The site on this target, a halobacterial output domain-containing protein from Halopiger, poses a mixed chemical problem. Exposed leucine, valine and proline side chains lie among acidic residues and open backbone groups, so a binder has to cover nonpolar surface without stranding the polar groups beside it. Every structure and every effect on binding described here is computed, and none is measured.

Target sequence: MSDTPRADGGSTDDSAPRLQLSYTLDDDEAPSTGVVKATAILTDTSPLDLEPLYDVIDPDHLDGMFQSSDGGTVFIETRFVYCGCTVTVTPETVYLERISDDC

Starting minibinder: KKKGKLKELLIEALKEVLEELKKRRPSAAEELEELIEELKEEADEEVIEKIEVFLGIYMKGDEVEEVKEILEEA

Predicted starting complex, target first:
């Protein structure tokens, strides 16, 4: 799996819509926050118009999967479909691949 | 000032959302309460973005229509 190298759309004129995004989580950023942000970016849609994340996956459960009591990184990966995207969450990165225009 | 009036309207709309969220997700409601306090201190684009993302996690579009309308006026 790889990102499109030109995520900011520098020379795009809508002839090649973005289908993939790699979003790096800040150290203090909850995965649920990152998923909504990344999905809003990829779909060019306001977070307020997205399907609520909680309808798809419990945000507290998602965020809890990636917490560590000693601050260490646990190797874990979770995958689900949200807003017509396949979403893969890792400890540092949210990967999105758009599969439909459903939002 | 017009920005002050929109800020007050946004805070009131968010308080209505907060009351609904308290009923079903008290811990998430605590986070929204903190965001509303941040908004009261400074209504900048970063705080508004945090609020929009938060609402995108927990709320359906029809539950936040007034919030969307106020933000379109800004």

The binder's third helix lies across the site, with Gly56 and Ile57 hydrogen-bonding to the target's backbone. On one flank, binder Arg25 pairs with target Asp58 and Asp60; on the other, binder Lys68 pairs with target Asp49. This design is the initial running best.

The first design changes Glu52 to Arg, where the binder's third helix rests against target Pro47 and Leu48. This variant is predicted to bind about as tightly as the running best. Arginine keeps both contacts, suggesting that the side chain's carbon stem matters more than its charge.

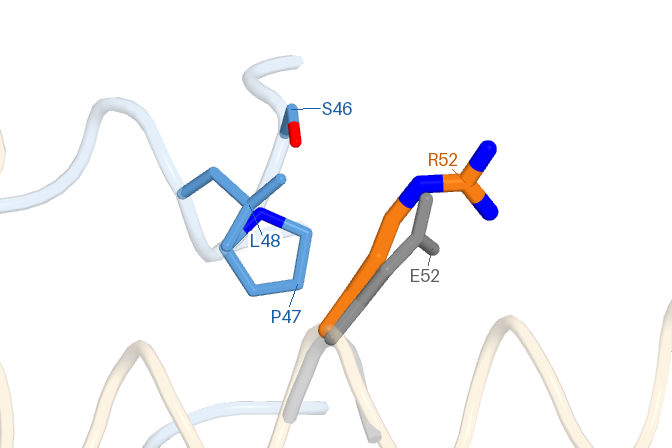
Glu52 to Arg beside target Pro47 and Leu48, with the old side chain gray, the new one orange and the target's residues blue. Throughout, dashed lines are the polar contacts of just the one model drawn; some don't hold up in repeat predictions, and the text doesn't count them.

Arg24 to Tyr alters a residue in the binder's first helix that has no lasting contact with the target. Predicted binding stays put. Tyrosine finds no stable partner either.

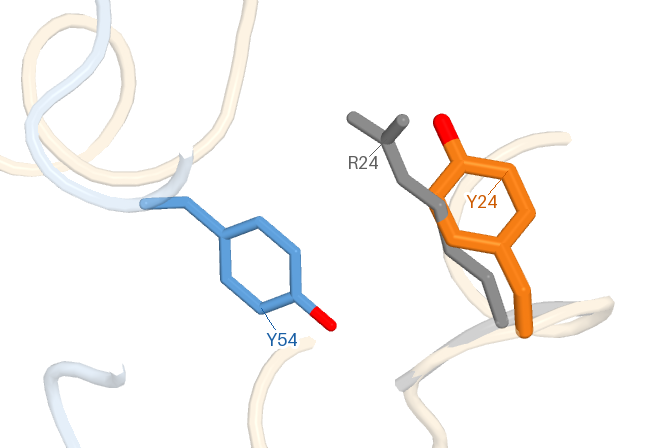
Arg24 to Tyr, with target Tyr54.

Binder Gly61, in the fourth helix, only grazes target Leu48. If Gly61 to Met is made, binding is likely to be comparable. Methionine reaches target Asp49 while binder Lys60 loses target Pro52, so gain and loss may cancel.

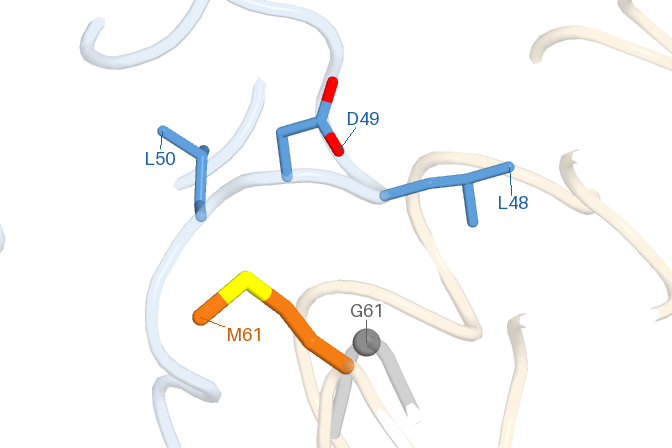
Gly61 to Met near target Leu48, Asp49 and Leu50.

Ile57 to Ala shortens a third-helix residue that touches target Ser32, Val36 and Pro59 and forms backbone hydrogen bonds with target Leu53 and Tyr54. The variant is predicted to bind less tightly. Alanine reaches only target Ser32 and Thr33, the backbone bonds disappear, and binder Tyr58 loses its hydrogen bond to target Asp60. A methyl group is probably too small to seat this end of the helix, despite some new contacts nearby.

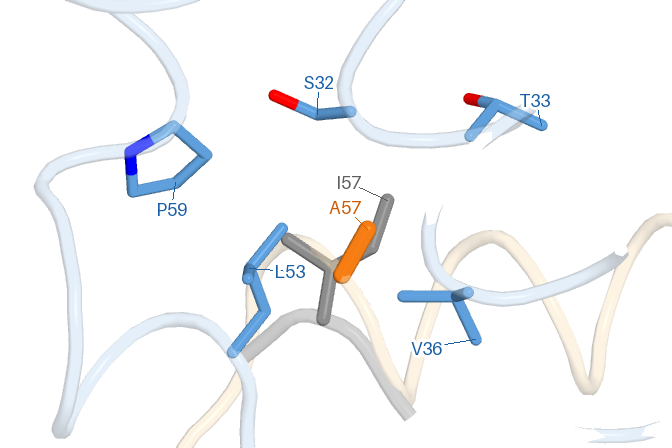
Ile57 to Ala among target Ser32, Thr33, Val36, Leu53 and Pro59.

Gly56 to Leu adds a side chain where the binder's backbone bonds to that of target Leu53. Computed binding falls sharply. Leucine keeps the bond and meets target Val36, Pro47, Leu50 and Pro52, but binder Val53, Leu55 and Lys60 each lose a contact. The added bulk seems to wedge apart a close fit.

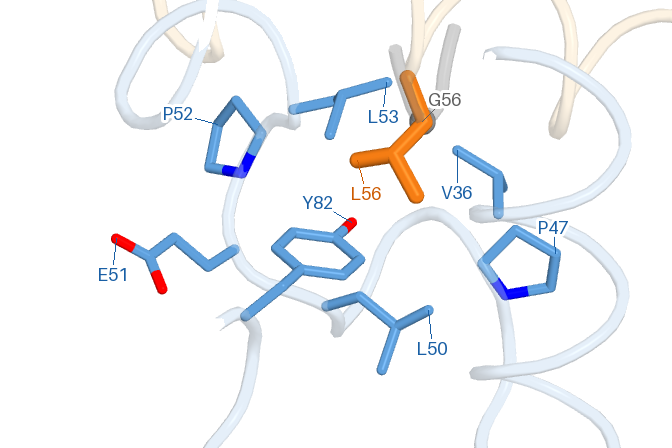
Gly56 to Leu among target Val36, Pro47, Leu50, Pro52 and Leu53.

Binder Leu55, also in the third helix, lies against target Leu48. With Leu55 to Asp, binding is likely to be far poorer. Aspartate still touches that leucine, and binder Glu49 gains a salt bridge to target Lys37. The likely cost is a carboxylate, which needs water or polar partners, pressed against a hydrocarbon side chain.

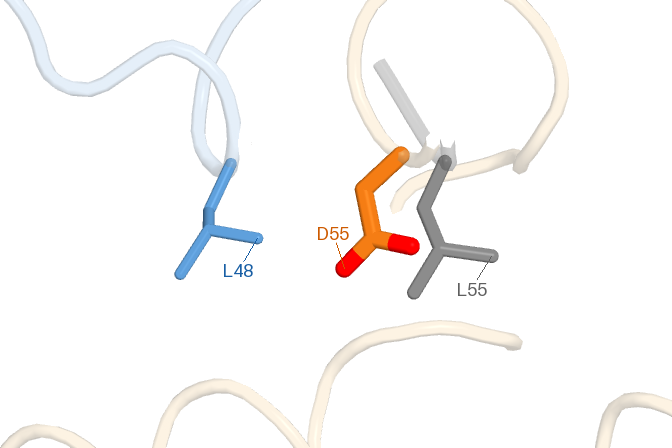
Leu55 to Asp beside target Leu48.

Lys15 to Glu reverses a charge in the binder's first helix, at a position with no regular target contact. The model has this variant binding about as tightly as the running best. Glutamate also stays clear of the target.

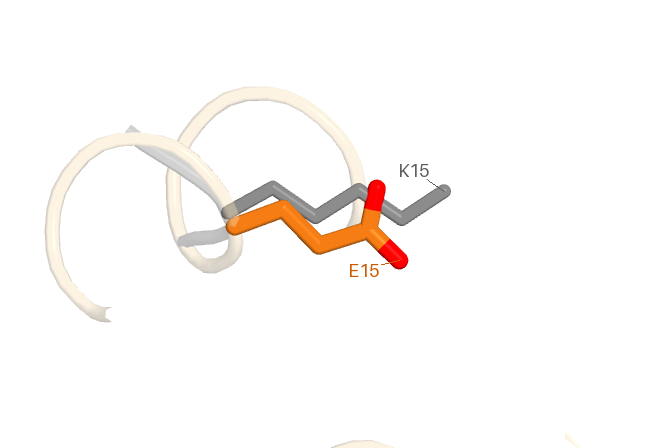
Lys15 to Glu, with no target residue close enough to draw.

Ile57 to Lys puts a long, charged side chain in place of the branched one touching target Ser32, Val36 and Pro59. Predicted binding goes up, and this design becomes the running best. Lysine gives up Val36 but keeps the backbone bonds, lies along Ser32, Thr33 and Pro59, and hydrogen-bonds to Ser32 and Thr33. Binder Ser27 also gains a hydrogen bond to target Asp60, and binder Tyr58 meets target Tyr54. Longer reach plausibly helps, with the amine satisfied at the polar rim of the pocket.

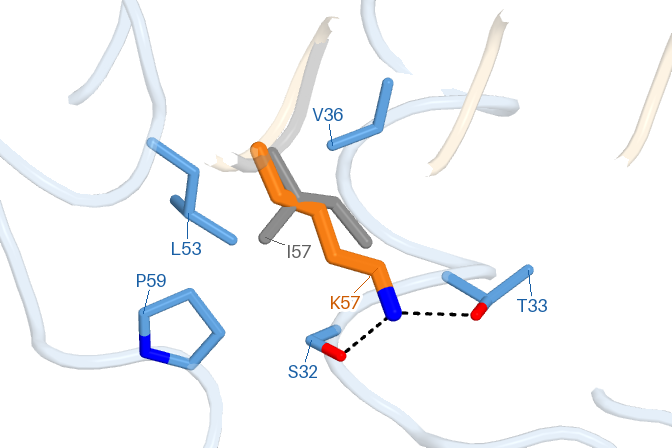
Ile57 to Lys among target Ser32, Thr33, Val36, Leu53 and Pro59.

With Lys57 carried forward, Leu55 to Lys places a positive charge at the binder's contact with target Leu48. Binding is expected to be much poorer. The new lysine touches Leu48 and hydrogen-bonds to its backbone, while binder Lys57 shifts from target Thr33 to Val36. As aspartate is also unfavorable here, the trouble is probably the loss of a nonpolar side chain, whichever charge replaces it.

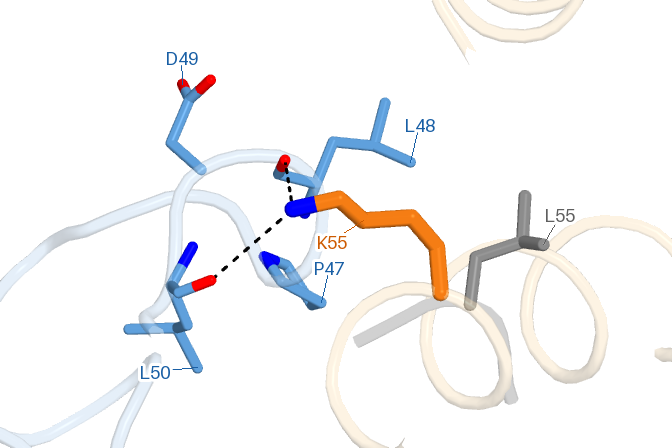
Leu55 to Lys near target Pro47, Leu48, Asp49 and Leu50.

Lys60 to Phe changes a binder loop residue that leans on target Pro52. This variant is predicted to bind far less tightly. Phenylalanine holds no lasting contact with the target. The rigid, uncharged ring may suit this acidic neighborhood poorly, though one lost contact hardly explains so large a drop.

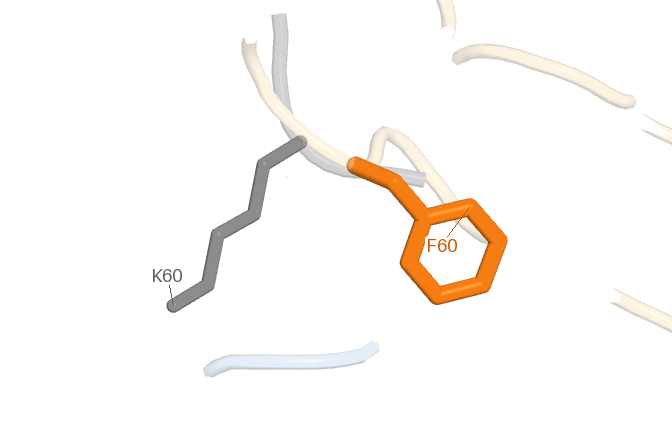
Lys60 to Phe, with the old binder laid onto the new pose and no target residue close enough to draw.

Lys68 to Ile alters a residue in the binder's fourth helix that touches target Leu48 and forms a salt bridge with target Asp49. Modelled binding goes down. Isoleucine keeps the Leu48 contact but cannot pair with the aspartate, which points to the salt bridge as a useful part of the interface.

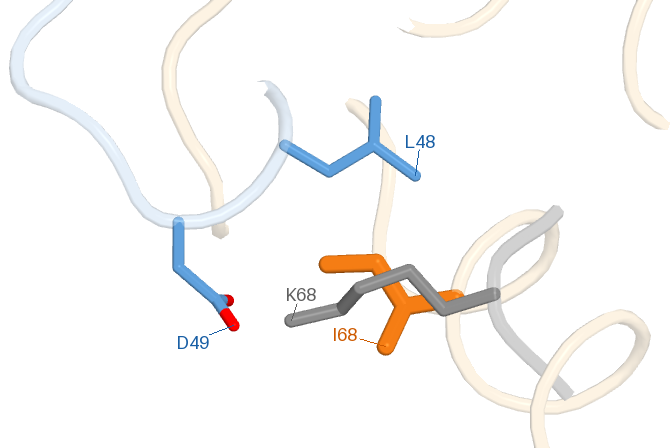
Lys68 to Ile beside target Leu48 and Asp49.

Binder Met59, in the loop after the third helix, just brushes target Leu50 and Pro52. If Met59 to Lys is made, binding is likely to be far poorer. Lysine touches target Leu48 and Pro52 and hydrogen-bonds to the backbone of Leu48 and Leu50. However, binder Lys57 loses target Thr33 and its backbone bond to Leu53, and binder Ser27 loses target Asp60. The new bonds appear to come at the price of unseating the neighboring helix.

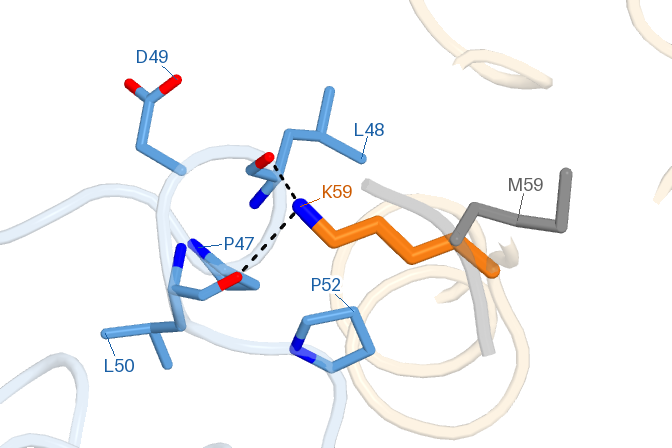
Met59 to Lys near target Leu48, Leu50 and Pro52.

Val53 to Ile adds one carbon where the binder's third helix meets target Thr33, Val36 and Lys37. The variant is computed to bind about as tightly as the running best. All these contacts persist, although binder Ser27 loses its bond to target Asp60. Either branched side chain seems to serve.

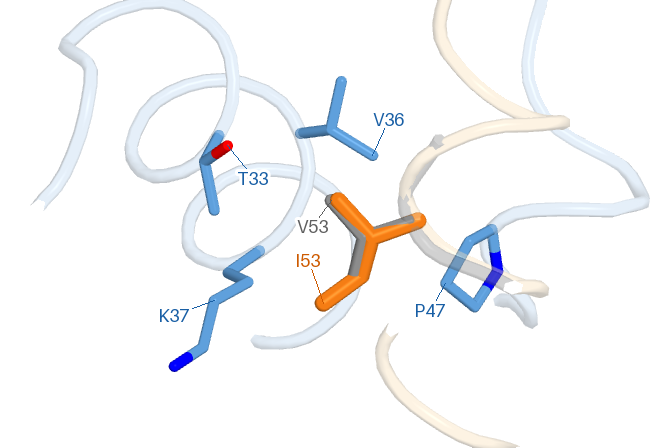
Val53 to Ile against target Thr33, Val36 and Lys37.

Lys57 to Phe replaces the binder side chain that hydrogen-bonds to target Ser32 and Thr33 and touches Pro59. Predicted binding rises, making this the running best. The ring contacts target Ser32, Thr33, Val36, Leu53 and Pro59 and the backbone bonds remain, while the lysine's side-chain hydrogen bonds and the one from binder Ser27 are gone. Taken with alanine, isoleucine and lysine, this suggests that the pocket rewards being filled and does not require a charge.

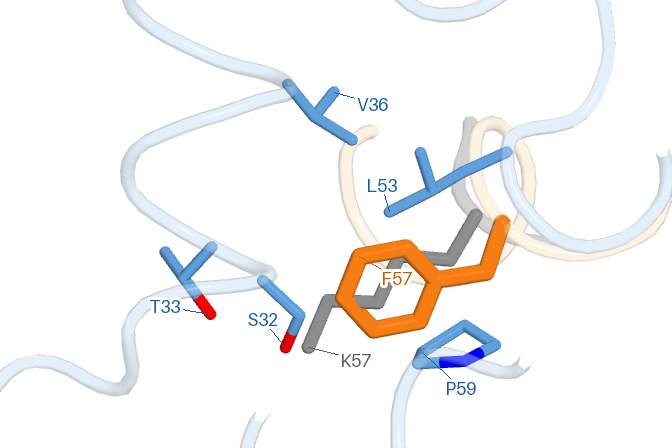
Lys57 to Phe among target Ser32, Thr33, Val36, Leu53 and Pro59.

On the Phe57 design, Lys60 to Arg swaps one basic residue for another against target Pro52. Binding is expected to be comparable. Arginine keeps the contact that phenylalanine loses, consistent with a preference for a flexible, positively charged side chain.

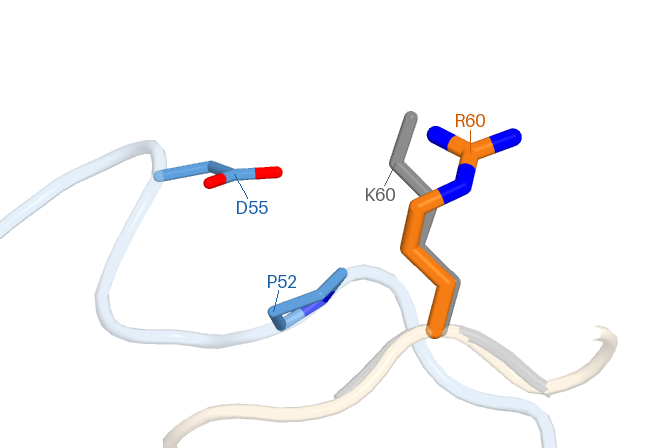
Lys60 to Arg near target Pro52 and Asp55.

Val64 to Ala trims a residue in the binder's fourth helix that touches target Leu48. This variant is predicted to bind much less tightly. Alanine no longer holds the contact, probably leaving a gap in the nonpolar cover around that leucine.

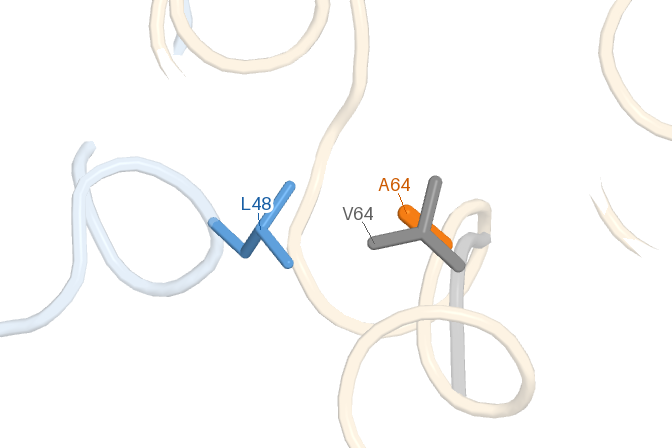
Val64 to Ala beside target Leu48.

Leu55 to Arg brings a long basic side chain to the binder position lying against target Leu48. Computed binding drops steeply. The model cannot place this variant reliably, so no contacts can be described, but the outcome agrees with those for aspartate and lysine.

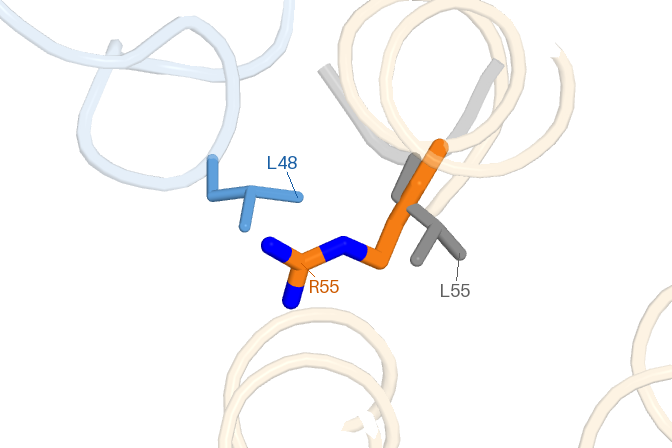
Leu55 to Arg, with target Leu48.

The best design overall differs from the start only by Ile57 to Phe, reached by way of lysine. It is predicted to bind far better than the start, with a confidently modelled interface.

Final sequence: KKKGKLKELLIEALKEVLEELKKRRPSAAEELEELIEELKEEADEEVIEKIEVFLGFYMKGDEVEEVKEILEEA

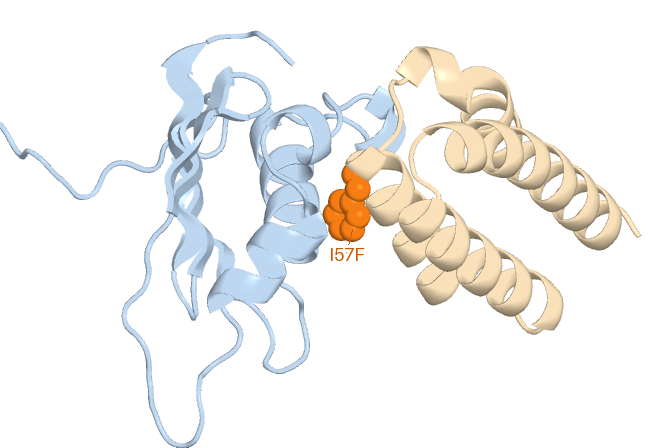
The final complex, with the target pale blue, the binder pale orange and the side chain that differs from the start as orange spheres.

The predictions favor a binder that fills one pocket and surrounds one exposed leucine. The pocket, lined by target Ser32, Thr33, Val36, Leu53 and Pro59, takes a large side chain at binder position 57, with phenylalanine the best of those tried. Beside it, Gly56 appears to allow the close approach that goes with backbone bonding to target Leu53 and Tyr54, and valine or isoleucine suits binder position 53. Target Leu48 wants the nonpolar cover of binder Leu55 and Val64, with Lys68 alongside pairing with target Asp49. In the binder's loop, the predictions favor keeping Met59 and having lysine or arginine at 60, against target Pro52. Binder positions 15, 24, 52 and 61 tolerate the mutations tried.

The changes to avoid in the binder are charge at 55, bulk at 56, alanine at 57 or 64, lysine at 59, phenylalanine at 60 and loss of the salt bridge at 68. New contacts give little predicted benefit when they disturb the existing fit.